The target is a DUF3876 domain-containing protein from Eubacteriales.

Target sequence: MEWKNANKILPERGHRVLCLYPNGKMDVQLYLGRESFVHDLYGRCIFWTELPERPKAYFKLMGRNE

Starting minibinder sequence: SSSSSASEKRMAAKIVSRAEKKLSSLAKKGKKNGDPDAEDKLEMAALQLVDKLDKYMSDKTFAIATKTIKKILYNAKKQLQ

Co-folded model of the target and the binder:
Amino acid sequence: MEWKNANKILPERGHRVLCLYPNGKMDVQLYLGRESFVHDLYGRCIFWTELPERPKAYFKLMGRNE
Amino acid sequence: SSSSSASEKRMAAKIVSRAEKKLSSLAKKGKKNGDPDAEDKLEMAALQLVDKLDKYMSDKTFAIATKTIKKILYNAKKQLQ
Repeated sequence: MEWKNANKILPERGHRVLCLYPNGKMDVQLYLGRESFVHDLYGRCIFWTELPERPKAYFKLMGRNE
Repeated sequence: SSSSSASEKRMAAKIVSRAEKKLSSLAKKGKKNGDPDAEDKLEMAALQLVDKLDKYMSDKTFAIATKTIKKILYNAKKQLQ
């Protein structure tokens, strides 16, 4: 897991990422493009990281495909 | 040109109106059906509508319309709960 500086690089549009805000809060957000995320309740995202893939055991346990 | 700007604003208003109808409908259906993916579907539908704004709009119009769509999405998530 690597934190990326939102001033230097932003995610691809349509990706969900873990955002870190100036107050230290973190929230998973969908990136909408043009520096916009789904909500701005905690101000501007300053760092973000990609979410890990769900483990294969999760899909077996929940009976879901892929 | 002001005519170009007026046309852009009309297109954005149509997209926002579509967002109101679609997100409200998806939230009602998701709640009724107990769909565990309903929130994800709301966000993806909102993304598709924002994609249309991104393709056609100036930064100013995009920001205004996207702010409205984010408000609609927030309200739709509340309906889902």

All structures and binding effects described here are computed predictions rather than experimental measurements.

## Mutant 1: D40S

The starting design serves as the template, meaning the best design so far, on which each mutation is made. Binder D40, in helix 2, forms a salt bridge with target R16, and D40S replaces it with a small, neutral serine. The mutant ranks lower, so the template stays. No reliable bound arrangement emerges, but a likely reason for the decline is that serine cannot pair its charge with arginine as aspartate does, having none.

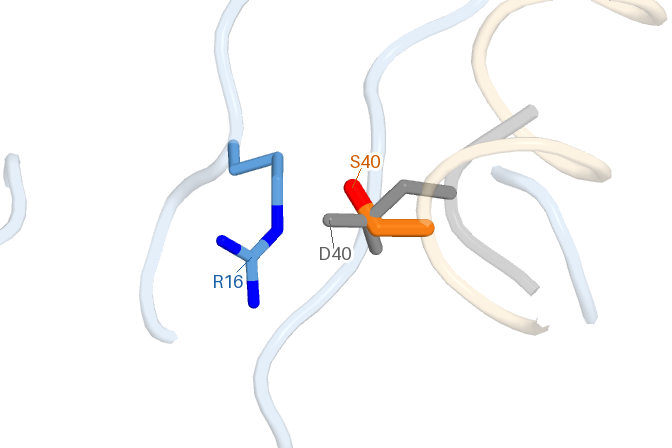
Binder mutation D40S beside target R16, with the old side chain in gray, the new one in orange and the target residue in blue. In every panel, a dashed line is a polar contact in that particular model; the discussion ignores those that don't recur across predictions.

## Mutant 2: E43Q

One helical turn along, binder E43 also forms a salt bridge with target R16 and rests against target V38. The predicted effect of E43Q is negative, and glutamate is kept. The mutant's position on the target is uncertain. Because glutamine has nearly the same size and shape as glutamate, the comparison suggests that the charge itself matters.

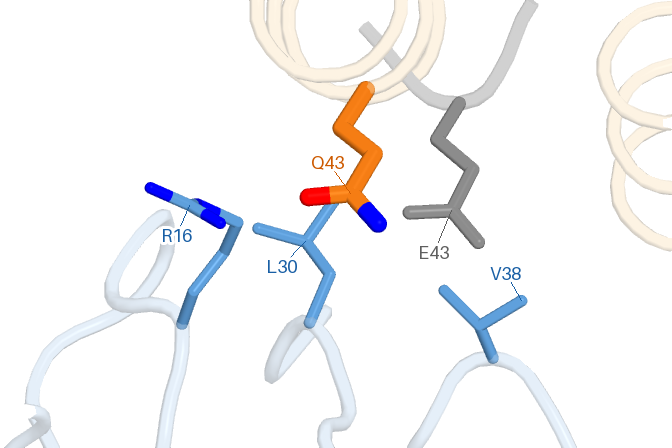
Binder mutation E43Q with target R16, L30 and V38.

## Mutant 3: D40Y

D40Y puts a large aromatic ring in place of the binder aspartate that pairs with target R16. This mutant ranks far lower and is dropped. Its contacts cannot be assigned with confidence. Serine and tyrosine differ greatly in size but both remove the charge, which is probably the shared problem; tyrosine's bulk may add to the cost.

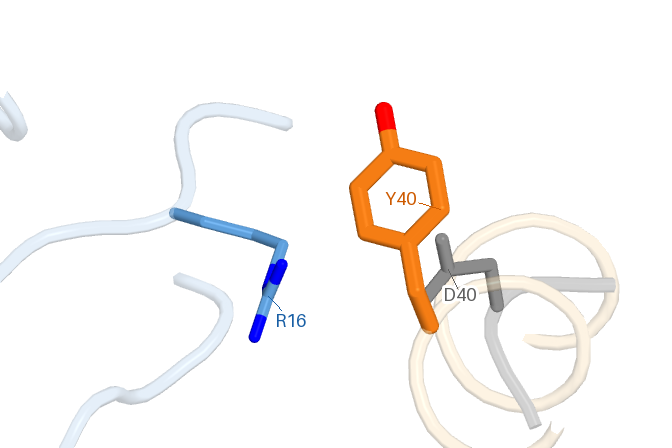
Binder mutation D40Y next to target R16.

## Mutant 4: K70I

Binder K70, in helix 3, lies against target L32 and V38, donates a hydrogen bond to the backbone of target F37 and forms a salt bridge with the target's own D40. K70I is computed to be strongly unfavorable, so lysine stays. There is no dependable model of the new complex. Isoleucine is nonpolar and shorter, and presumably cannot replace a side chain that uses both its hydrocarbon stem and its charged tip.

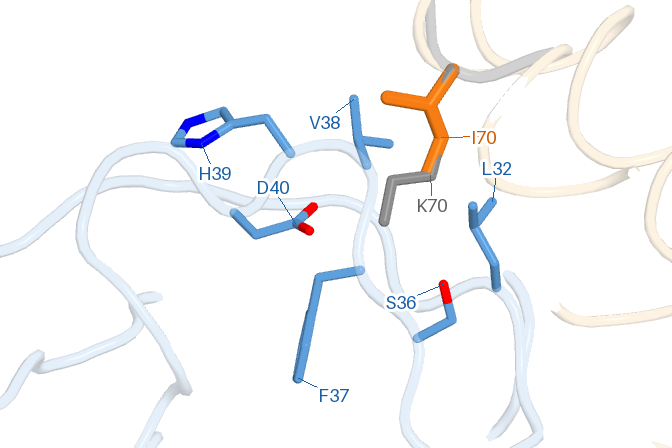
Binder mutation K70I, laid onto the template's pose, with target L32, S36, F37, V38, H39 and D40.

## Mutant 5: L47V

Binder L47, in helix 2, nestles against target R13, G14, L30 and L32. L47V keeps the position hydrophobic while shortening it by one carbon. The mutant ranks far below the template and is set aside. Its placement is unclear, but valine probably reaches the target's leucines less well, and branching close to the backbone also suits a helix less.

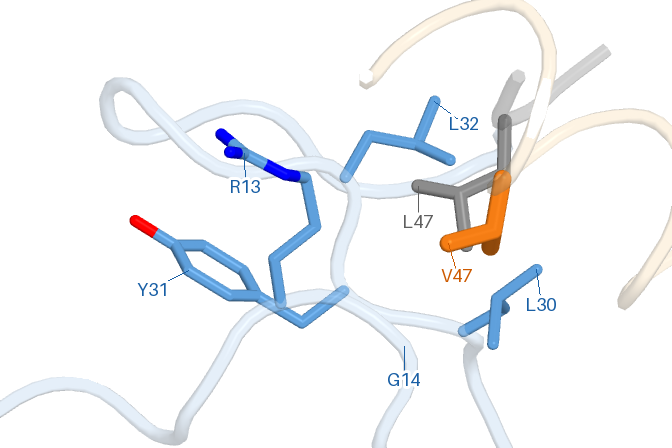
Binder mutation L47V among target R13, G14, L30, Y31 and L32.

## Mutant 6: Q79M

Binder Q79 sits near the end of helix 3 and makes no consistent contact with the target. With Q79M, the ranking is essentially unchanged, and the template keeps glutamine. Methionine finds no lasting partner either, which likely explains why exchanging a polar side chain for a nonpolar one matters so little here.

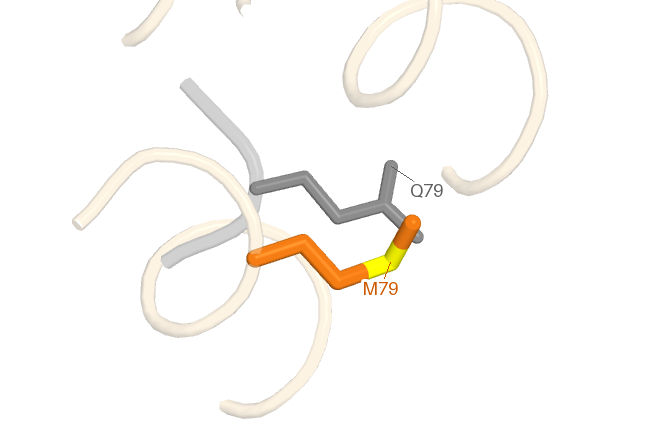
Binder mutation Q79M, with no target residue close enough to be drawn.

## Mutant 7: D54W

Binder D54, in helix 2, forms salt bridges with target R13 and R34, and it also meets R34 through packing and a backbone hydrogen bond. D54W has a large negative predicted effect and is not adopted. The mutant cannot be placed reliably on the target. Tryptophan can stack against arginine in other settings, but here a compact acid that serves both arginines seems the better match.

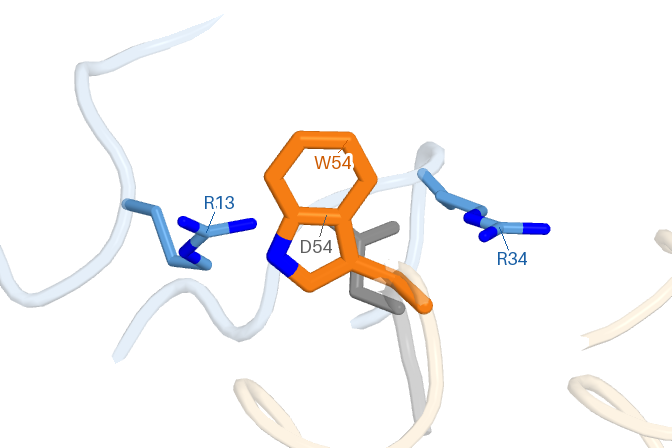
Binder mutation D54W, overlaid on the template's pose, with target R13 and R34.

## Mutant 8: T66S

Binder T66, in helix 3, only grazes target L32 and S36, and T66S removes a single methyl group. The mutant ranks far lower, so threonine is retained. No trustworthy bound structure results, and the original light contacts do not explain so large a drop. The methyl group might support local packing, though that is conjecture.

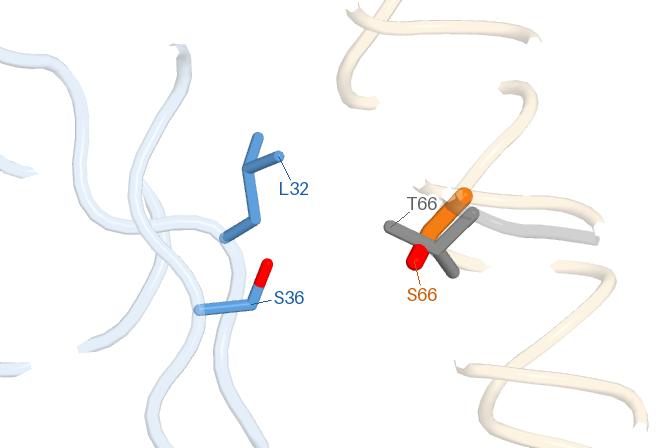
Binder mutation T66S near target L32 and S36.

## Mutant 9: L47A

L47A trims the binder leucine that touches target R13, G14, L30 and L32 down to a methyl group. It is computed to be highly unfavorable, and the template stands. The new contacts are uncertain. Alanine is an excellent helix former, so lost packing is a more plausible common explanation for L47A and L47V than a weakened helix.

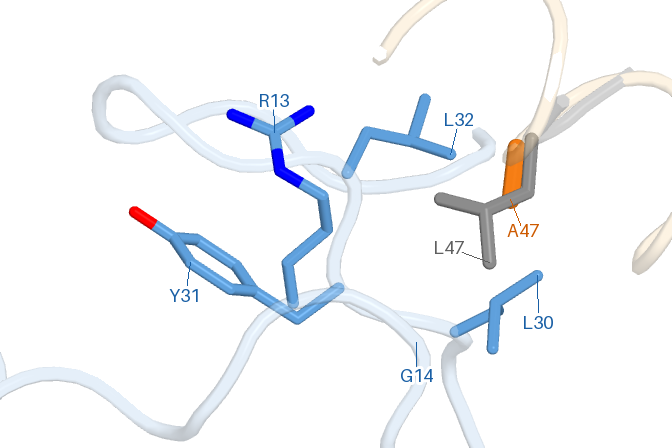
Binder mutation L47A facing target R13, G14, L30, Y31 and L32.

## Mutant 10: F62Y

The ring of binder F62, in helix 3, leans on target R34. F62Y adds a hydroxyl group to that ring. This mutant ranks far higher and becomes the template.

Y62 still lies against target R34, while binder D54 loses its packing with that arginine and binder M57 loses its backbone hydrogen bond to it. These contacts do not account for the gain. One possibility is that a ring with a polar edge better suits a surface rich in arginine.

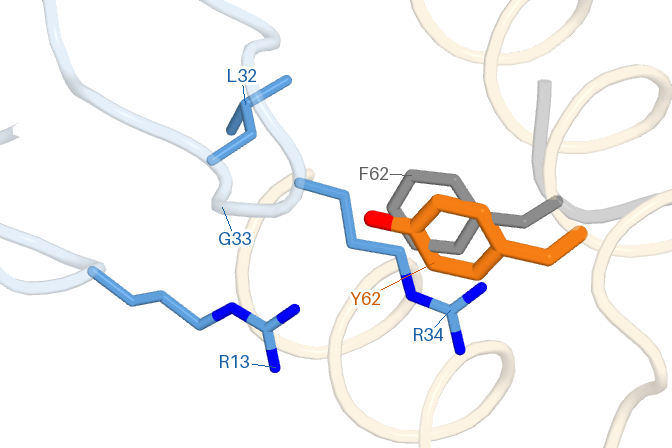
Binder mutation F62Y with target R13, L32, G33 and R34.

## Mutant 11: E43Y

On the template that now carries Y62, E43Y replaces the binder glutamate that pairs with target R16 and touches target V38. The predicted effect is strongly negative, and E43 remains. The modelling settles on no convincing complex. As with glutamine, loss of the negative charge is the likely cause, and the ring may also be hard to accommodate.

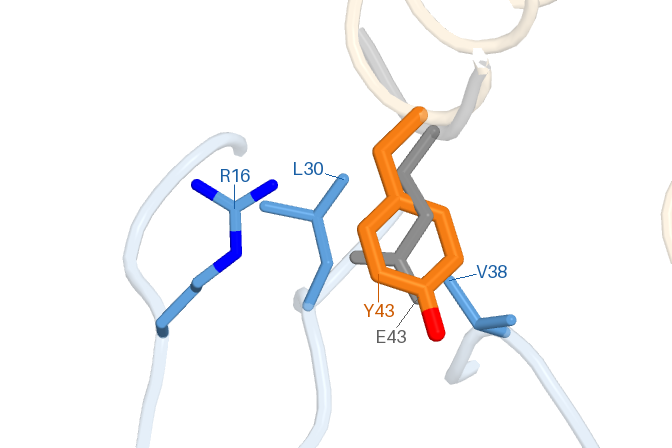
Binder mutation E43Y, superimposed on the template's pose, with target R16, L30 and V38.

## Mutant 12: S17K

Binder S17 lies in helix 1 and has no regular partner on the target. S17K, which adds length and a positive charge, ranks about level with the template and is not carried forward. Lysine does not engage the target steadily either, so the position probably lies outside the binding surface.

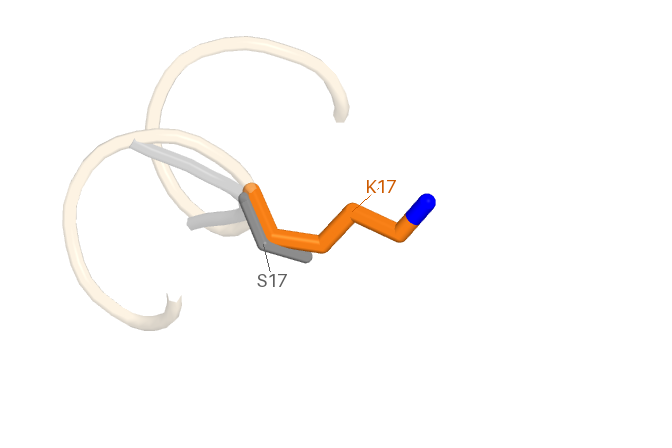
Binder mutation S17K, with no target residue near enough to show.

## Mutant 13: L47Q

L47Q places a polar amide where the binder's leucine meets target R13, G14, L30 and L32. The mutant falls far lower in the ranking and is discarded. How it would sit on the target is unresolved. Glutamine is roughly as large as leucine, which suggests that this patch needs nonpolar character as well as volume.

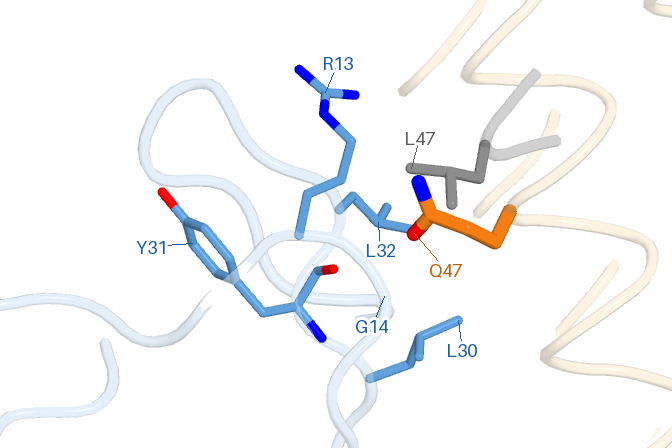
Binder mutation L47Q beside target R13, G14, L30, Y31 and L32.

## Mutant 14: L47M

L47M exchanges the same binder leucine, still against target R13, G14, L30 and L32, for an unbranched hydrophobic side chain. The mutation is computed to be very unfavorable, and leucine stays.

Methionine touches the same target residues. Elsewhere, binder D40 gains a backbone hydrogen bond to target R16, and binder E43 loses its packing against target V38. These shifts do not clearly explain the size of the drop. Taken with valine, alanine and glutamine, the result suggests that leucine's particular shape matters: touching the same neighbors need not mean fitting them equally well.

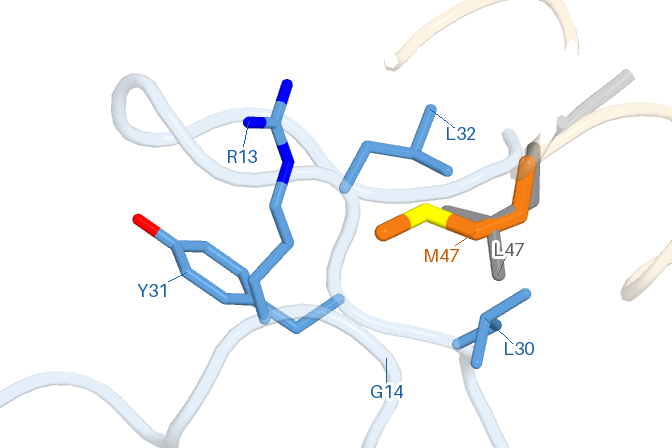
Binder mutation L47M against target R13, G14, L30, Y31 and L32.

## Mutant 15: D51K

Binder D51, in helix 2, forms a salt bridge with target R13, and D51K reverses its charge. The predicted effect is positive, so the template now carries both F62Y and D51K.

The salt bridge is gone, but K51 rests against target R13, and binder Y62 gains a hydrogen bond to that arginine. Lysine's long stem may help position R13 near the tyrosine hydroxyl, while binder D54 still supplies a negative partner. The mutation is tested only with Y62 present, so its benefit may depend on that residue.

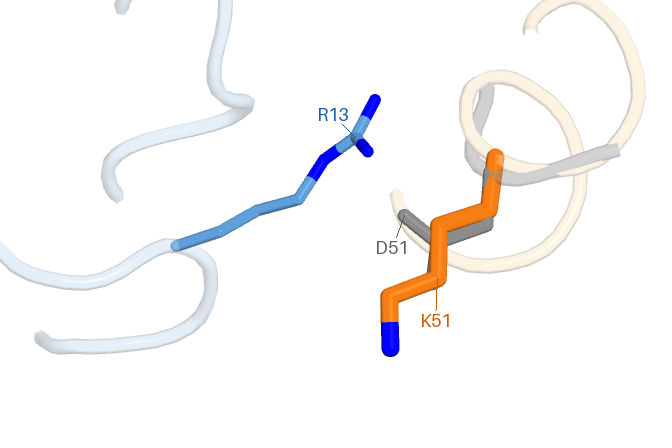
Binder mutation D51K alongside target R13.

## Mutant 16: E20K

E20K reverses a charge in binder helix 1, where the glutamate has no persistent contact with the target. The predicted effect is neutral, and the template is unchanged. Lysine likewise makes no stable contact, so the sign of the charge appears to matter little at this position.

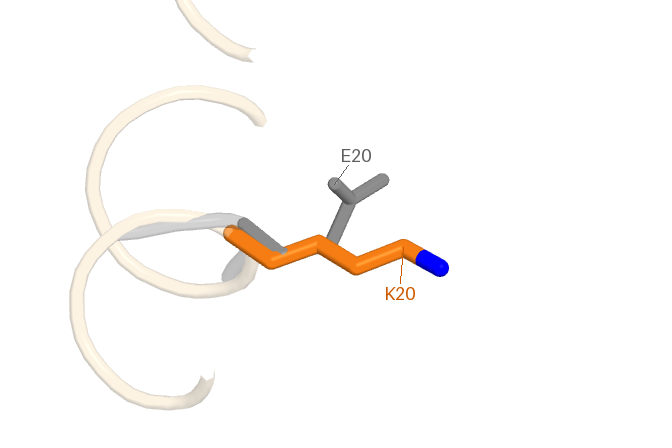
Binder mutation E20K, with no target residue within drawing range.

## Mutant 17: K78Q

Binder K78, toward the end of helix 3, has no sustained contact with the target. K78Q removes its charge and ranks about the same, so lysine is kept. Glutamine also stays unengaged, and this position, like neighboring binder Q79, probably contributes little to the interface.

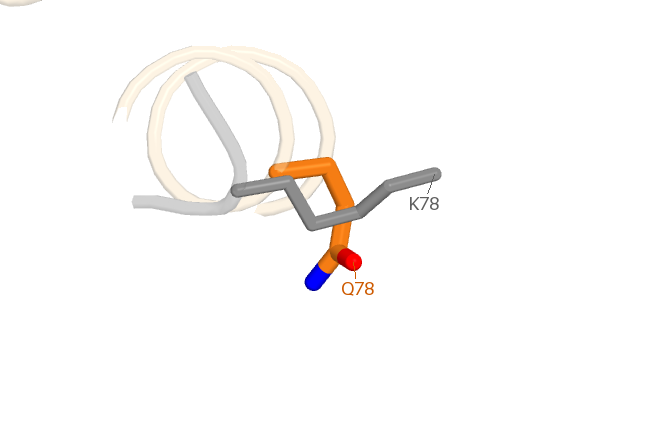
Binder mutation K78Q, with no target residue close enough to appear.

## The resulting design

The best design carries F62Y and D51K and ranks far higher than the start, with moderate confidence in its predicted interface.

Final sequence: SSSSSASEKRMAAKIVSRAEKKLSSLAKKGKKNGDPDAEDKLEMAALQLVKKLDKYMSDKTYAIATKTIKKILYNAKKQLQ

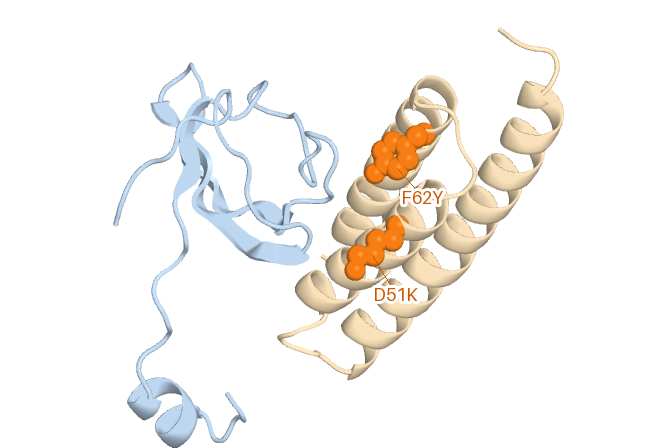
The whole final complex, with the target in pale blue, the binder in pale orange and the side chains changed by D51K and F62Y as orange spheres.

## What this target wants from a binder

The predictions favor a binder whose helices 2 and 3 cover the target's hydrophobic L30, L32 and V38 while offering acids to nearby arginines. At binder position 47 they favor leucine over every smaller, polar or more flexible replacement tried. They also favor acids at binder 40 and 43, facing target R16, and at binder 54, facing target R13 and R34. Binder 70 is best left as lysine, which combines nonpolar packing with hydrogen bonding and a salt bridge to target D40. Threonine is preferred to serine at binder 66, for unclear reasons.

Around target R13 and R34, the favored combination is tyrosine at binder 62 and lysine at binder 51, so not every salt bridge needs preserving. In the final model, binder D37 and D59 also pair with target R64 and R34, and binder M44, L73 and Y74 touch target L30, V38 and L41, respectively, but their importance is untested.

The predictions argue against neutralizing the acids at binder 40, 43 or 54, especially with bulky aromatics, against reshaping L47, and against trading K70 for a shorter hydrophobic residue. The mutations tried at binder 17, 20, 78 and 79, which lack steady target contacts, leave predicted binding about the same.